The binder, a nanobody, covers a mostly helical patch on a bacterial protein kinase domain-containing protein, where exposed hydrophobic side chains lie among charged ones and loops line the edges. All structures and binding changes described here are computational predictions, not experimental observations.

Target sequence: MAERYSNQLSYGANNLVIALSETEVAKIFRGDTRSDIGSEAEKLKVANRINELMVRFIRLDYDDEHSWDMLIMERLYPLDFRSLEISKRELLLDVFEDELRQLHQAGFVHRDVRQPSDQSGERYDNVFLTNQGLRLIDAGISALRVQVGDKLFGKYLEIEEREMAEFRTYFLNR

Starting nanobody: QVQLQESGGGLVQAGGSLRLSCAASGSISGLVFMGWYRQAPGKQREFVAISFGGYTKYAGSVKGRFTISRDNAKNTVYLQMNSLEPEDTAVYYCNVQDGLVDYWGQGTQVTVSA

Here is the predicted structure of the unmutated complex.
Amino acid sequence: MAERYSNQLSYGANNLVIALSETEVAKIFRGDTRSDIGSEAEKLKVANRINELMVRFIRLDYDDEHSWDMLIMERLYPLDFRSLEISKRELLLDVFEDELRQLHQAGFVHRDVRQPSDQSGERYDNVFLTNQGLRLIDAGISALRVQVGDKLFGKYLEIEEREMAEFRTYFLNR
Amino acid sequence: QVQLQESGGGLVQAGGSLRLSCAASGSISGLVFMGWYRQAPGKQREFVAISFGGYTKYAGSVKGRFTISRDNAKNTVYLQMNSLEPEDTAVYYCNVQDGLVDYWGQGTQVTVSA
């Protein structure tokens, strides 16, 4: 039995996210976004080869009933980090920053750690605390050094280092 | 439920060493912090050391003298305490946090004499 869930990004964009089971979710690609699925899958695979920070890619699939192309990924279960003591939050951040820098070293940059401000007040919709620590989702605008070149990749790295520091301040003060 | 078995406390002269152990048994999920806190008479319980995912943190007052380590096969966390000072005298508590649920040991007394 497929479960459905959504968040603001899933309904506000071209890609709905639904639960397929207790362990899998599907990001839906159709219409104008159909050609993007392969690019996002490849970026996830690059990141998944390095560490577990990015949500794990499982497979590409197709839903005959709705004519959807689907990017199948692991289902994450967010925990509320605000009940954690500061020393534990600091340790989670140290792991997160180390893992993100490992991805950077391997030629992957996420580019969507800080969401644009909106009226809902959500600033970090792509970072979740889970039973496996802090995790990232949504490689839609992520970049690979081999595709964008060293100069542009370097610019993206500088921005993401700043956003990582801003996330630390946010995570420790909420 | 997680159950904690602490050992290794005692009386030691300043400059000496002790090693605390804490074995966790029961069902443990994925997000597991293991660490040590301490409480001196009349004071608040304070952070000493903690581990998660191969990373560690220490309170400033013990950094360089204390070492936390973890045996994942035995679900056991250790605190090696070197160069002990009278100010280290406290009840030391093992803490295991599994997800958002904290478990605490009974505490073990460490007394450092001048």
């Amino acid at each position: 039995m497929a479960e459905r869930y959504s968040n603001q990004l899933s309904y506000g964009a071209n890609n709905l996210v639904i639960a397929l089971s207790e362990t899998e979710v599907a990001k839906i690609f159709r219409g104008d976004t159909r050609s993007d699925i392969g690019s996002e899958a490849e970026k996830l695979k690059v990141a998944n080869r390095i560490n577990e920070l990015m949500v794990r890619f499982i497979r590409l699939d197709y839903d005959d009933e709705h004519s959807w192309d689907m990017l199948i990924m692991e289902r994450l279960y967010p925990l509320d980090f605000r009940s954690l003591e500061i020393s534990k939050r600091e340790l989670l951040l140290d792991v997160f920053e180390d893992e993100l820098r490992q991805l950077h070293q391997a030629g992957f940059v996420h580019r969507d750690v800080r969401q644009p401000s909106d009226q809902s007040g959500e600033r970090y919709d792509n970072v979740f605390l889970t039973n496996q620590g802090l995790r990232l989702i949504d490689a839609g605008i992520s970049a690979l050094r081999v595709q964008v070149g060293d100069k542009l990749f370097g610019k993206y790295l500088e921005i993401e280092e700043r956003e990582m520091a801003e996330f630390r301040t946010y995570f420790l003060n909420r | 439920q997680v159950q904690l078995q602490e050992s290794g406390g005692g009386l030691v002269q300043a400059g000496g060493s002790l090693r605390l152990s804490c074995a966790a048994s029961g069902s443990i999920s994925g997000l597991v912090f293991m660490g040590w806190y301490r409480q001196a008479p009349g004071k608040q319980r304070e952070f000493v050391a903690i581990s998660f995912g191969g990373y560690t943190k220490y309170a400033g007052s013990v950094k360089g003298r204390f070492t936390i380590s973890r045996d994942n096969a035995k679900n056991t966390v250790y605190l090696q305490m070197n160069s002990l000072e009278p100010e280290d005298t406290a009840v030391y508590y093992c803490n295991v946090q599994d997800g958002l649920v904290d478990y605490w040991g009974q505490g073990t007394q460490v007394t450092v004499s001048a």

Numbering is sequential along each chain rather than following an antibody scheme. The patch centres on the target's helical residues Lys88, Leu91, Leu92 and Val95, bordered by Leu79, Leu84 and Asn131 in loops. Each step modifies the running best, initially the starting nanobody, and is compared with it. Substituted residues always belong to the binder.

## Step 1: position 52

Leucine goes in place of Phe52, a CDR2 residue packed against the target's Leu91, Leu92 and Val95. Predicted binding is stronger, and this becomes the running best. Leu52 keeps Leu91 and Leu92 but gives up Val95, while the binder's Leu31 gains contact with Leu92. The smaller side chain may let the binder settle more closely around these leucines.

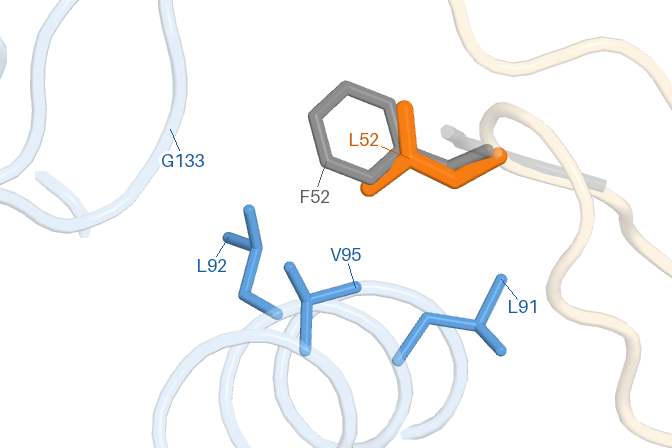
Leucine (orange) in place of Phe52 (gray), with the target's Leu91, Leu92, Val95 and Gly133 in blue. Only one of the repeated predictions is pictured each time, with dashes for its possible hydrogen bonds; some don't hold up in repeat predictions, and the text doesn't count them.

## Step 2: positions 30, 55, 100 and 102

This variant has serine in place of Gly30, phenylalanine in place of Tyr55, methionine in place of Leu100 and phenylalanine in place of Asp102. On the target, Gly30 grazes Asn131, Tyr55 lies against Val95 and hydrogen-bonds to Asp98, Leu100 rests on Leu79 and Leu84, and Asp102 forms a salt bridge with Lys88.

It scores far below the running best, and no reliable binding arrangement emerges. Removing the tyrosine hydroxyl may contribute, but the substitutions cannot be judged separately.

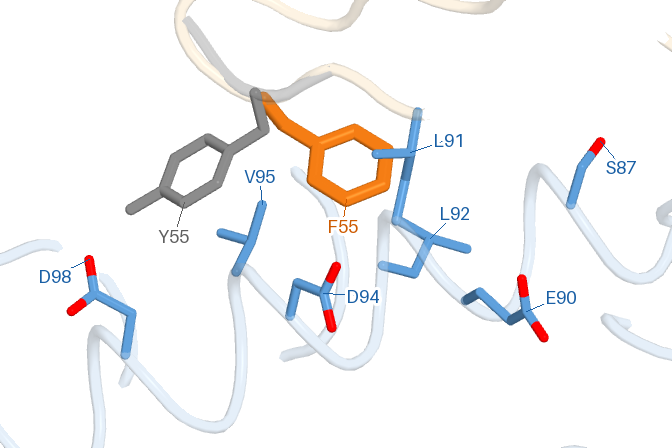
Phenylalanine in place of Tyr55, overlaid on the earlier pose near the target's Leu91, Asp94, Val95 and Asp98.

## Step 3: position 30

Asparagine goes in place of Gly30, in CDR1, which only brushes the target's Asn131. Predicted affinity is essentially unchanged, and the running best keeps glycine. Asn30 makes only glancing contact with the target's Asn131 and Gln132, suggesting room for a side chain here but little for it to grip.

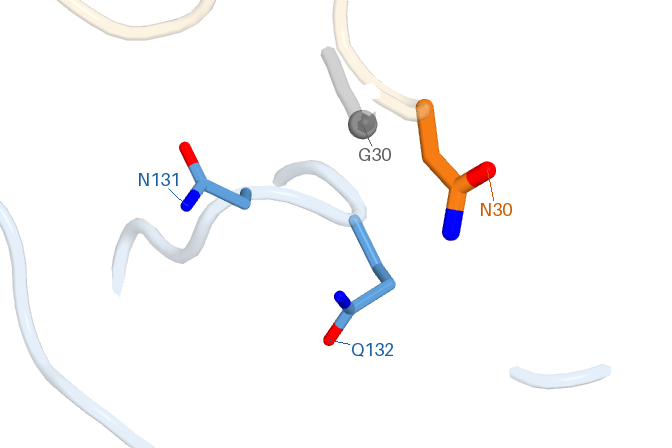
Asparagine in place of Gly30, beside the target's Asn131 and Gln132.

## Step 4: positions 30, 99, 100 and 102

The substitutions are valine in place of Gly30, serine in place of Gly99, tyrosine in place of Leu100 and alanine in place of Asp102. Both glycines skim the target's loops, Leu100 covers its Leu79 and Leu84, and Asp102 pairs with its Lys88.

The modelled interaction gets weaker, so none is kept. Val30 and Ser99 remain marginal, and Ala102 has no lasting contact. Tyr100 retains the target's Leu79 but trades Leu84 for Asp80, hydrogen-bonding to its backbone, and the binder's Leu31 leaves the target's Leu92. Lost hydrophobic contact is one possible cause.

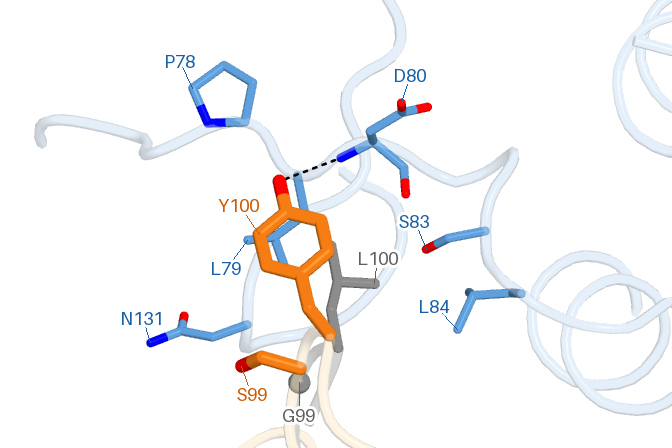
Tyrosine in place of Leu100 and serine in place of Gly99, near the target's Leu79, Asp80, Leu84 and Asn131.

## Step 5: position 30

Threonine is tried in place of Gly30, at the fringe of the target's Asn131. The variant scores about level with the running best and is not adopted. Thr30 hydrogen-bonds to the Asn131 backbone, while the binder's Leu31 loses the target's Leu92. These effects may cancel, or an exposed hydrogen bond may offer little over one to water.

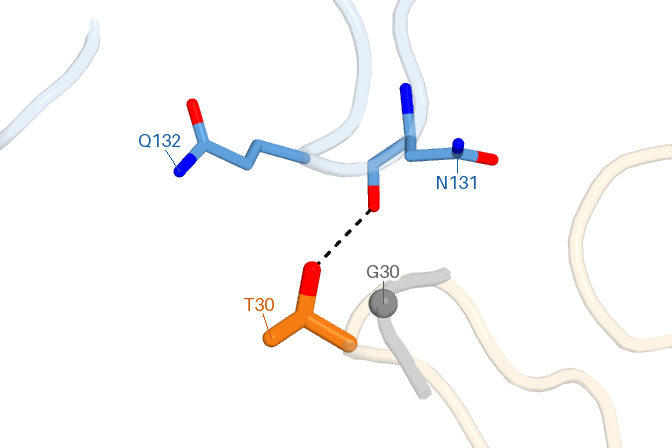
Threonine in place of Gly30, with the target's Asn131 and Gln132.

## Step 6: position 33

Aspartate goes in place of Phe33, whose CDR1 ring sits against the target's Lys88, Leu91 and Leu92. Predicted affinity falls sharply, and Phe33 stays. The complex cannot be modelled with confidence. Although aspartate could in principle pair with the lysine, it probably leaves the leucines poorly covered and puts a charge where water is scarce.

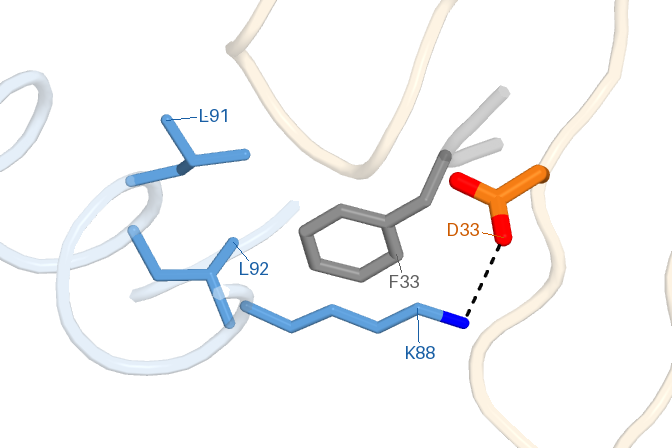
Aspartate in place of Phe33, by the target's Lys88, Leu91 and Leu92.

## Step 7: position 55

This step puts valine in place of Tyr55, the CDR2 residue that contacts the target's Val95 and hydrogen-bonds to its Asp98. Predicted binding is much weaker, so tyrosine remains. Val55 packs against the target's Leu91 and Val95 but no longer engages Asp98. Hydrophobic contact alone seems insufficient, though the loss of the ring cannot be separated from that of the hydroxyl.

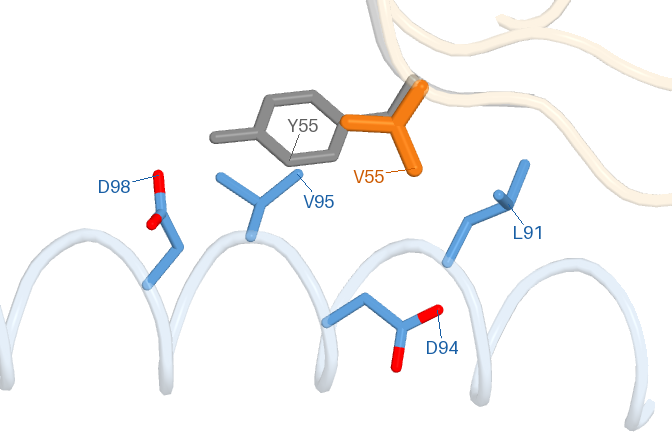
Valine in place of Tyr55, among the target's Leu91, Asp94, Val95 and Asp98.

## Step 8: position 100

Glutamine goes in place of Leu100, the CDR3 residue resting on the target's Leu79 and Leu84. The result scores below the running best and is set aside. Gln100 holds on to Leu79 only, and its polar amide is presumably a poorer match for this nonpolar spot.

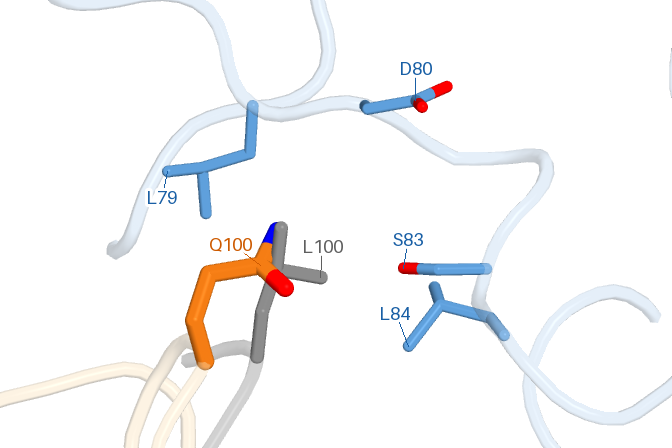
Glutamine in place of Leu100, near the target's Leu79, Asp80 and Leu84.

## Step 9: position 102

Glutamine goes in place of Asp102, the CDR3 residue salt-bridged to the target's Lys88. Predicted affinity rises, and the running best now carries Leu52 and Gln102. The glutamine makes only faint contact with Lys88, so the contacts do not explain the gain. Possibly the salt bridge does not repay the cost of stripping water from the aspartate.

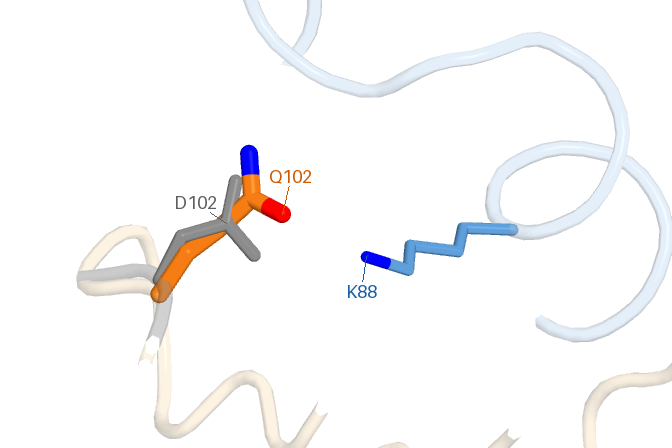
Glutamine in place of Asp102, next to the target's Lys88.

## Step 10: positions 33, 50, 51 and 55

This variant combines lysine in place of Phe33, lysine in place of Ile50, glycine in place of Ser51 and proline in place of Tyr55. Phe33 and Ile50 both press on the target's Lys88 and Leu91, with Phe33 also reaching Leu92. Ser51 grazes the target's Leu91, and Tyr55 spans its Asp94, Val95 and Asp98.

The modelled interaction gets far weaker, with no dependable pose, and the set is dropped. Positive charges beside the target's Lys88 and the loss of both rings are plausible causes.

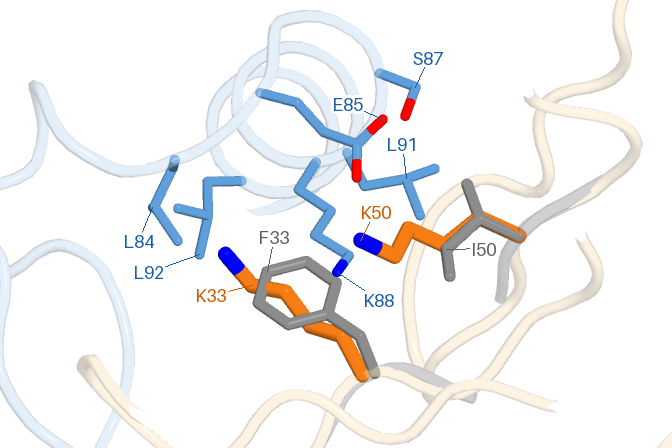
Lysines in place of Phe33 and Ile50, overlaid on the earlier pose by the target's Lys88, Leu91 and Leu92.

## Step 11: position 100

Glycine goes in place of Leu100, which covers the target's Leu79 and Leu84. Predicted affinity falls steeply, and leucine is retained. Gly100 scarcely reaches Leu79, and the binder's Leu31 also stops packing against the target's Leu92 and Asn131. Removing the side chain may loosen the fit beyond CDR3 itself.

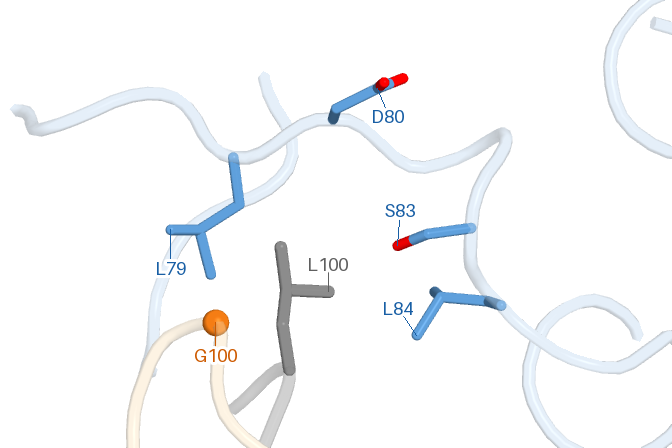
Glycine in place of Leu100, facing the target's Leu79, Asp80 and Leu84.

## Step 12: position 100

Glutamate is tried in place of Leu100, again at the target's Leu79 and Leu84. Predicted binding is weaker, leaving the running best as it is. Glu100 hydrogen-bonds to the backbone of the target's Asp80 but packs on neither leucine. As with glutamine and glycine, the likely cost is lost nonpolar contact.

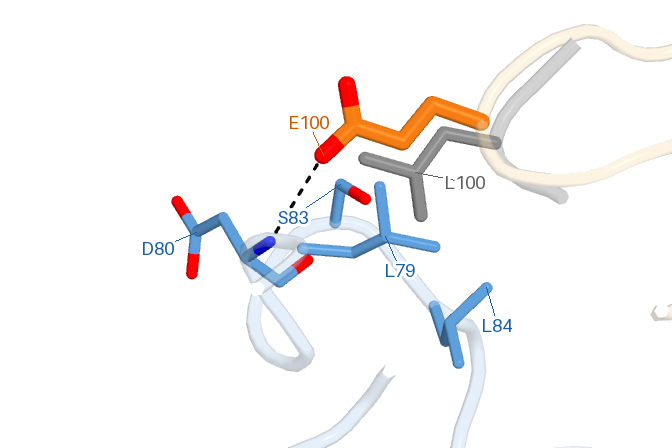
Glutamate in place of Leu100, alongside the target's Leu79, Asp80 and Leu84.

## Step 13: positions 52, 55, 57 and 97

Here the binder has phenylalanine in place of Leu52, glycine in place of Tyr55, arginine in place of Lys57 and glutamate in place of Gln97. On the target, Leu52 contacts Leu91 and Leu92, Tyr55 covers Asp94, Val95 and Asp98, Lys57 lies along Glu90 and Leu91 and pairs with Asp94, and Gln97 hydrogen-bonds to Lys88.

The variant scores far below the running best and is discarded. Its placement is too uncertain to give contacts. Undoing step 1 and removing Tyr55 are reasonable suspects, though neither is isolated here.

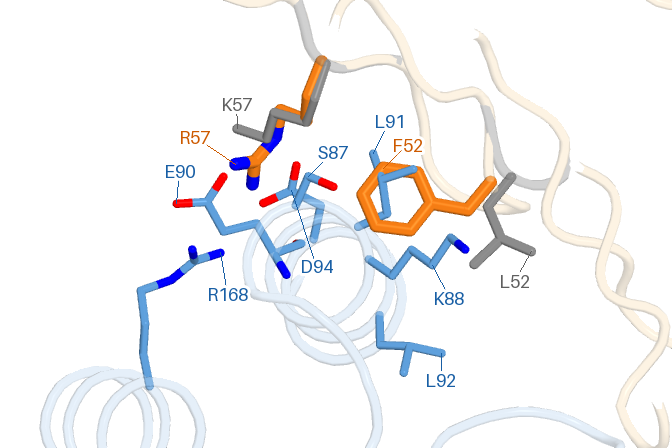
Arginine in place of Lys57 and phenylalanine in place of Leu52, overlaid on the earlier pose near the target's Glu90, Leu91, Leu92 and Asp94.

## Step 14: position 33

Lysine alone goes in place of Phe33, which rests on the target's Lys88, Leu91 and Leu92. The modelled interaction gets much weaker, and phenylalanine stays. Again no trustworthy pose is found. Since either charge fares badly, the likely problem is exchanging a hydrophobic ring for a charged group, more than repulsion from Lys88 alone.

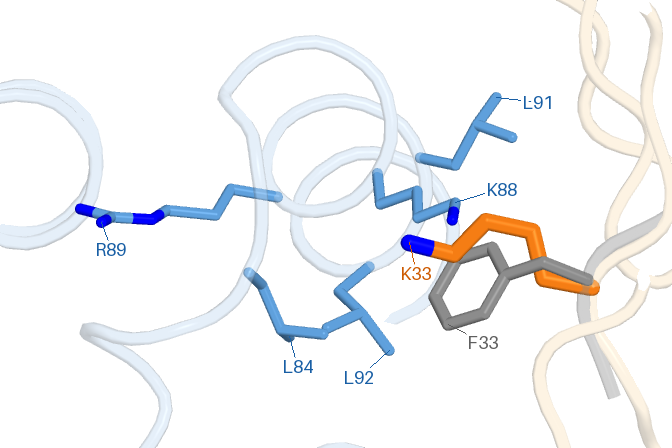
Lysine in place of Phe33, overlaid on the earlier pose among the target's Lys88, Leu91 and Leu92.

## Step 15: positions 53, 54, 57 and 98

The binder receives arginine in place of Gly53, glutamate in place of Gly54, leucine in place of Lys57 and valine in place of its own Asp98. Of these, only Lys57 has steady contacts, lying against the target's Glu90 and Leu91 and forming a salt bridge with Asp94.

Predicted binding is stronger, and all four join the running best. Arg53 forms a salt bridge with the target's Glu99, Leu57 shifts to its Ser87, and Glu54 and Val98 make no lasting contact. The binder's Leu31 adds a backbone hydrogen bond to the target's Asn131 but loses Leu92. The new charge pair may help, although no single substitution can be credited.

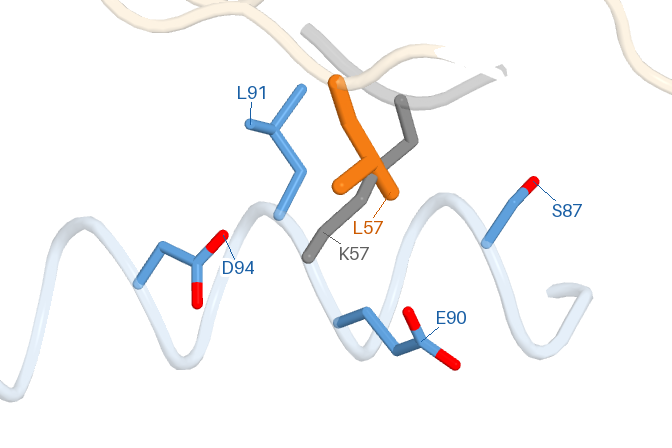
Leucine in place of Lys57, with the target's Ser87, Glu90, Leu91 and Asp94.

## Step 16: positions 29, 30, 57 and 95

This step has asparagine in place of Ser29, histidine in place of Gly30, serine in place of Leu57 and threonine in place of Asn95. Ser29 and Gly30 brush the target's Asn131, Leu57 rests on its Ser87, and Asn95 hydrogen-bonds to its Lys88.

Predicted affinity falls a long way, and nothing is carried forward. Asn29, His30 and Thr95 lack steady contacts, and Ser57 only skims the helix. The binder's Leu31 picks up the target's Gln132 but loses its hydrogen bonds to Asn131, while Ile50 loses the target's Ser87. Several anchors appear to give way together.

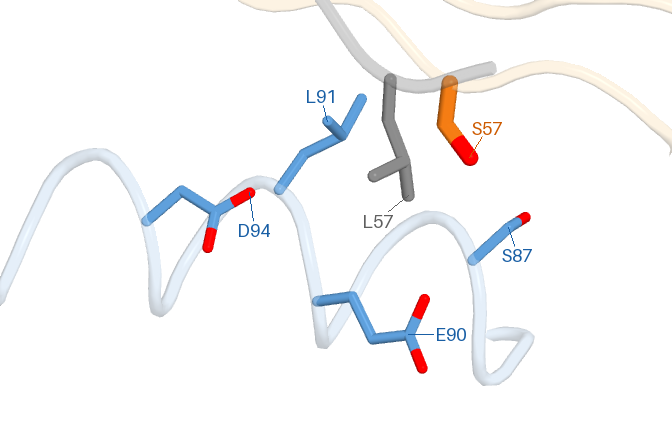
Serine in place of Leu57, near the target's Ser87, Glu90, Leu91 and Asp94.

## Step 17: positions 31, 33, 50 and 100

The substitutions are isoleucine in place of Leu31, tyrosine in place of Phe33, serine in place of Ile50 and proline in place of Leu100. On the target, Leu31 binds Asn131, Phe33 and Ile50 cover the helix around Lys88 and Leu91, and Leu100 contacts Leu79 and Leu84.

Predicted binding is far weaker, so the running best stands. Ile31 keeps its backbone-to-backbone bond with the target's Asn131 but packs on Gln132 and Gly133 instead. Tyr33 loses the target's Leu91, Ser50 and Pro100 make only slight contacts, and the binder's Glu54 comes near the like-charged Asp98 of the target. Thinner hydrophobic packing probably accounts for much of the drop.

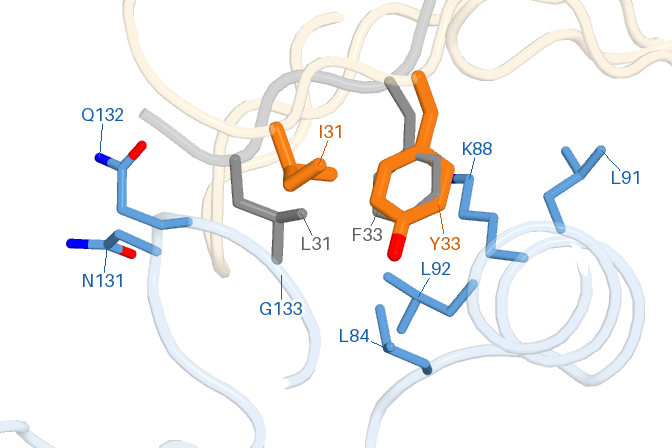
Isoleucine in place of Leu31 and tyrosine in place of Phe33, with the target's Lys88, Leu91, Leu92, Asn131 and Gln132.

## Step 18: positions 52, 55, 57 and 99

This variant carries glycine in place of Leu52, glycine in place of Tyr55, serine in place of Leu57 and aspartate in place of Gly99. On the target, Leu52 contacts Leu91 and Leu92, Tyr55 holds Val95 and Asp98, Leu57 meets Ser87, and Gly99 grazes Leu84 and Asn131.

It scores far below the running best and is not kept. All the new residues make only fleeting contact, and the binder's Ile50 and Leu100 lose the target's Leu91 and Leu84, respectively. Leu31 gains the target's Leu129 but loses a hydrogen bond to Asn131. With smaller side chains, CDR2 probably leaves the helix largely uncovered.

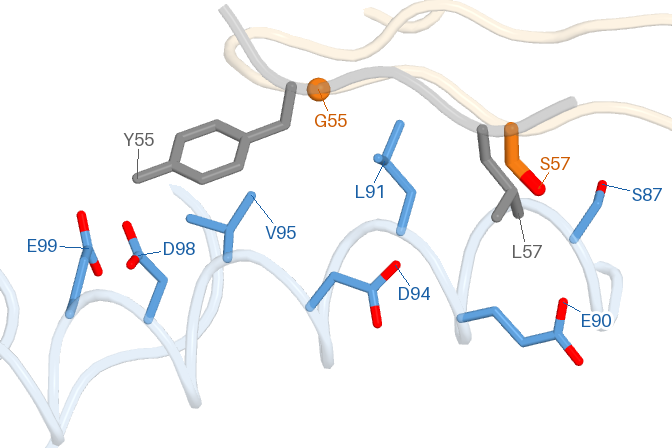
Glycine in place of Tyr55 and serine in place of Leu57, near the target's Ser87, Glu90, Leu91, Val95 and Asp98.

## The resulting design

The overall best comes from step 15 and carries Leu52, Arg53, Glu54, Leu57, Val98 and Gln102. Its predicted binding is far stronger than that of the starting nanobody, and its interface is modelled with confidence.

Final sequence: QVQLQESGGGLVQAGGSLRLSCAASGSISGLVFMGWYRQAPGKQREFVAISLREYTLYAGSVKGRFTISRDNAKNTVYLQMNSLEPEDTAVYYCNVQVGLVQYWGQGTQVTVSA

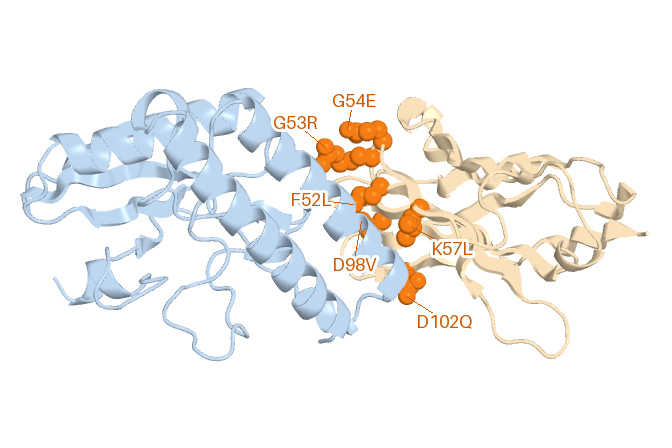
The final complex, with the target in pale blue, the binder in pale orange and side chains that differ from the start as orange spheres.

## What this target wants

The predictions favor hydrophobic cover for the target's Leu91 and Leu92 and the stem of Lys88, supplied by the binder's Phe33, Ile50 and Leu52, with leucine preferred over phenylalanine at 52. They also favor tyrosine at binder position 55, bridging the target's Val95 and Asp98, and leucine at 100, against its Leu79 and Leu84.

Polar contacts surround this core. In the final model, the binder's neutral Asn95, Gln97 and Gln102 hydrogen-bond to the target's Lys88, and glutamine at 102 is preferred over aspartate. The binder's Leu31 backbone holds the target's Asn131, framework residues Tyr37 and Phe47 meet Glu85 and Ser87, and Arg53 pairs with Glu99, though these contacts are not tested individually. Binder position 30 accepts asparagine or threonine without benefit.

The predictions argue against a charge at binder position 33, a small side chain at 55, and glycine or polar residues at 100. A hydrogen bond or salt bridge does not by itself improve predicted affinity, particularly when it comes at the expense of hydrophobic packing.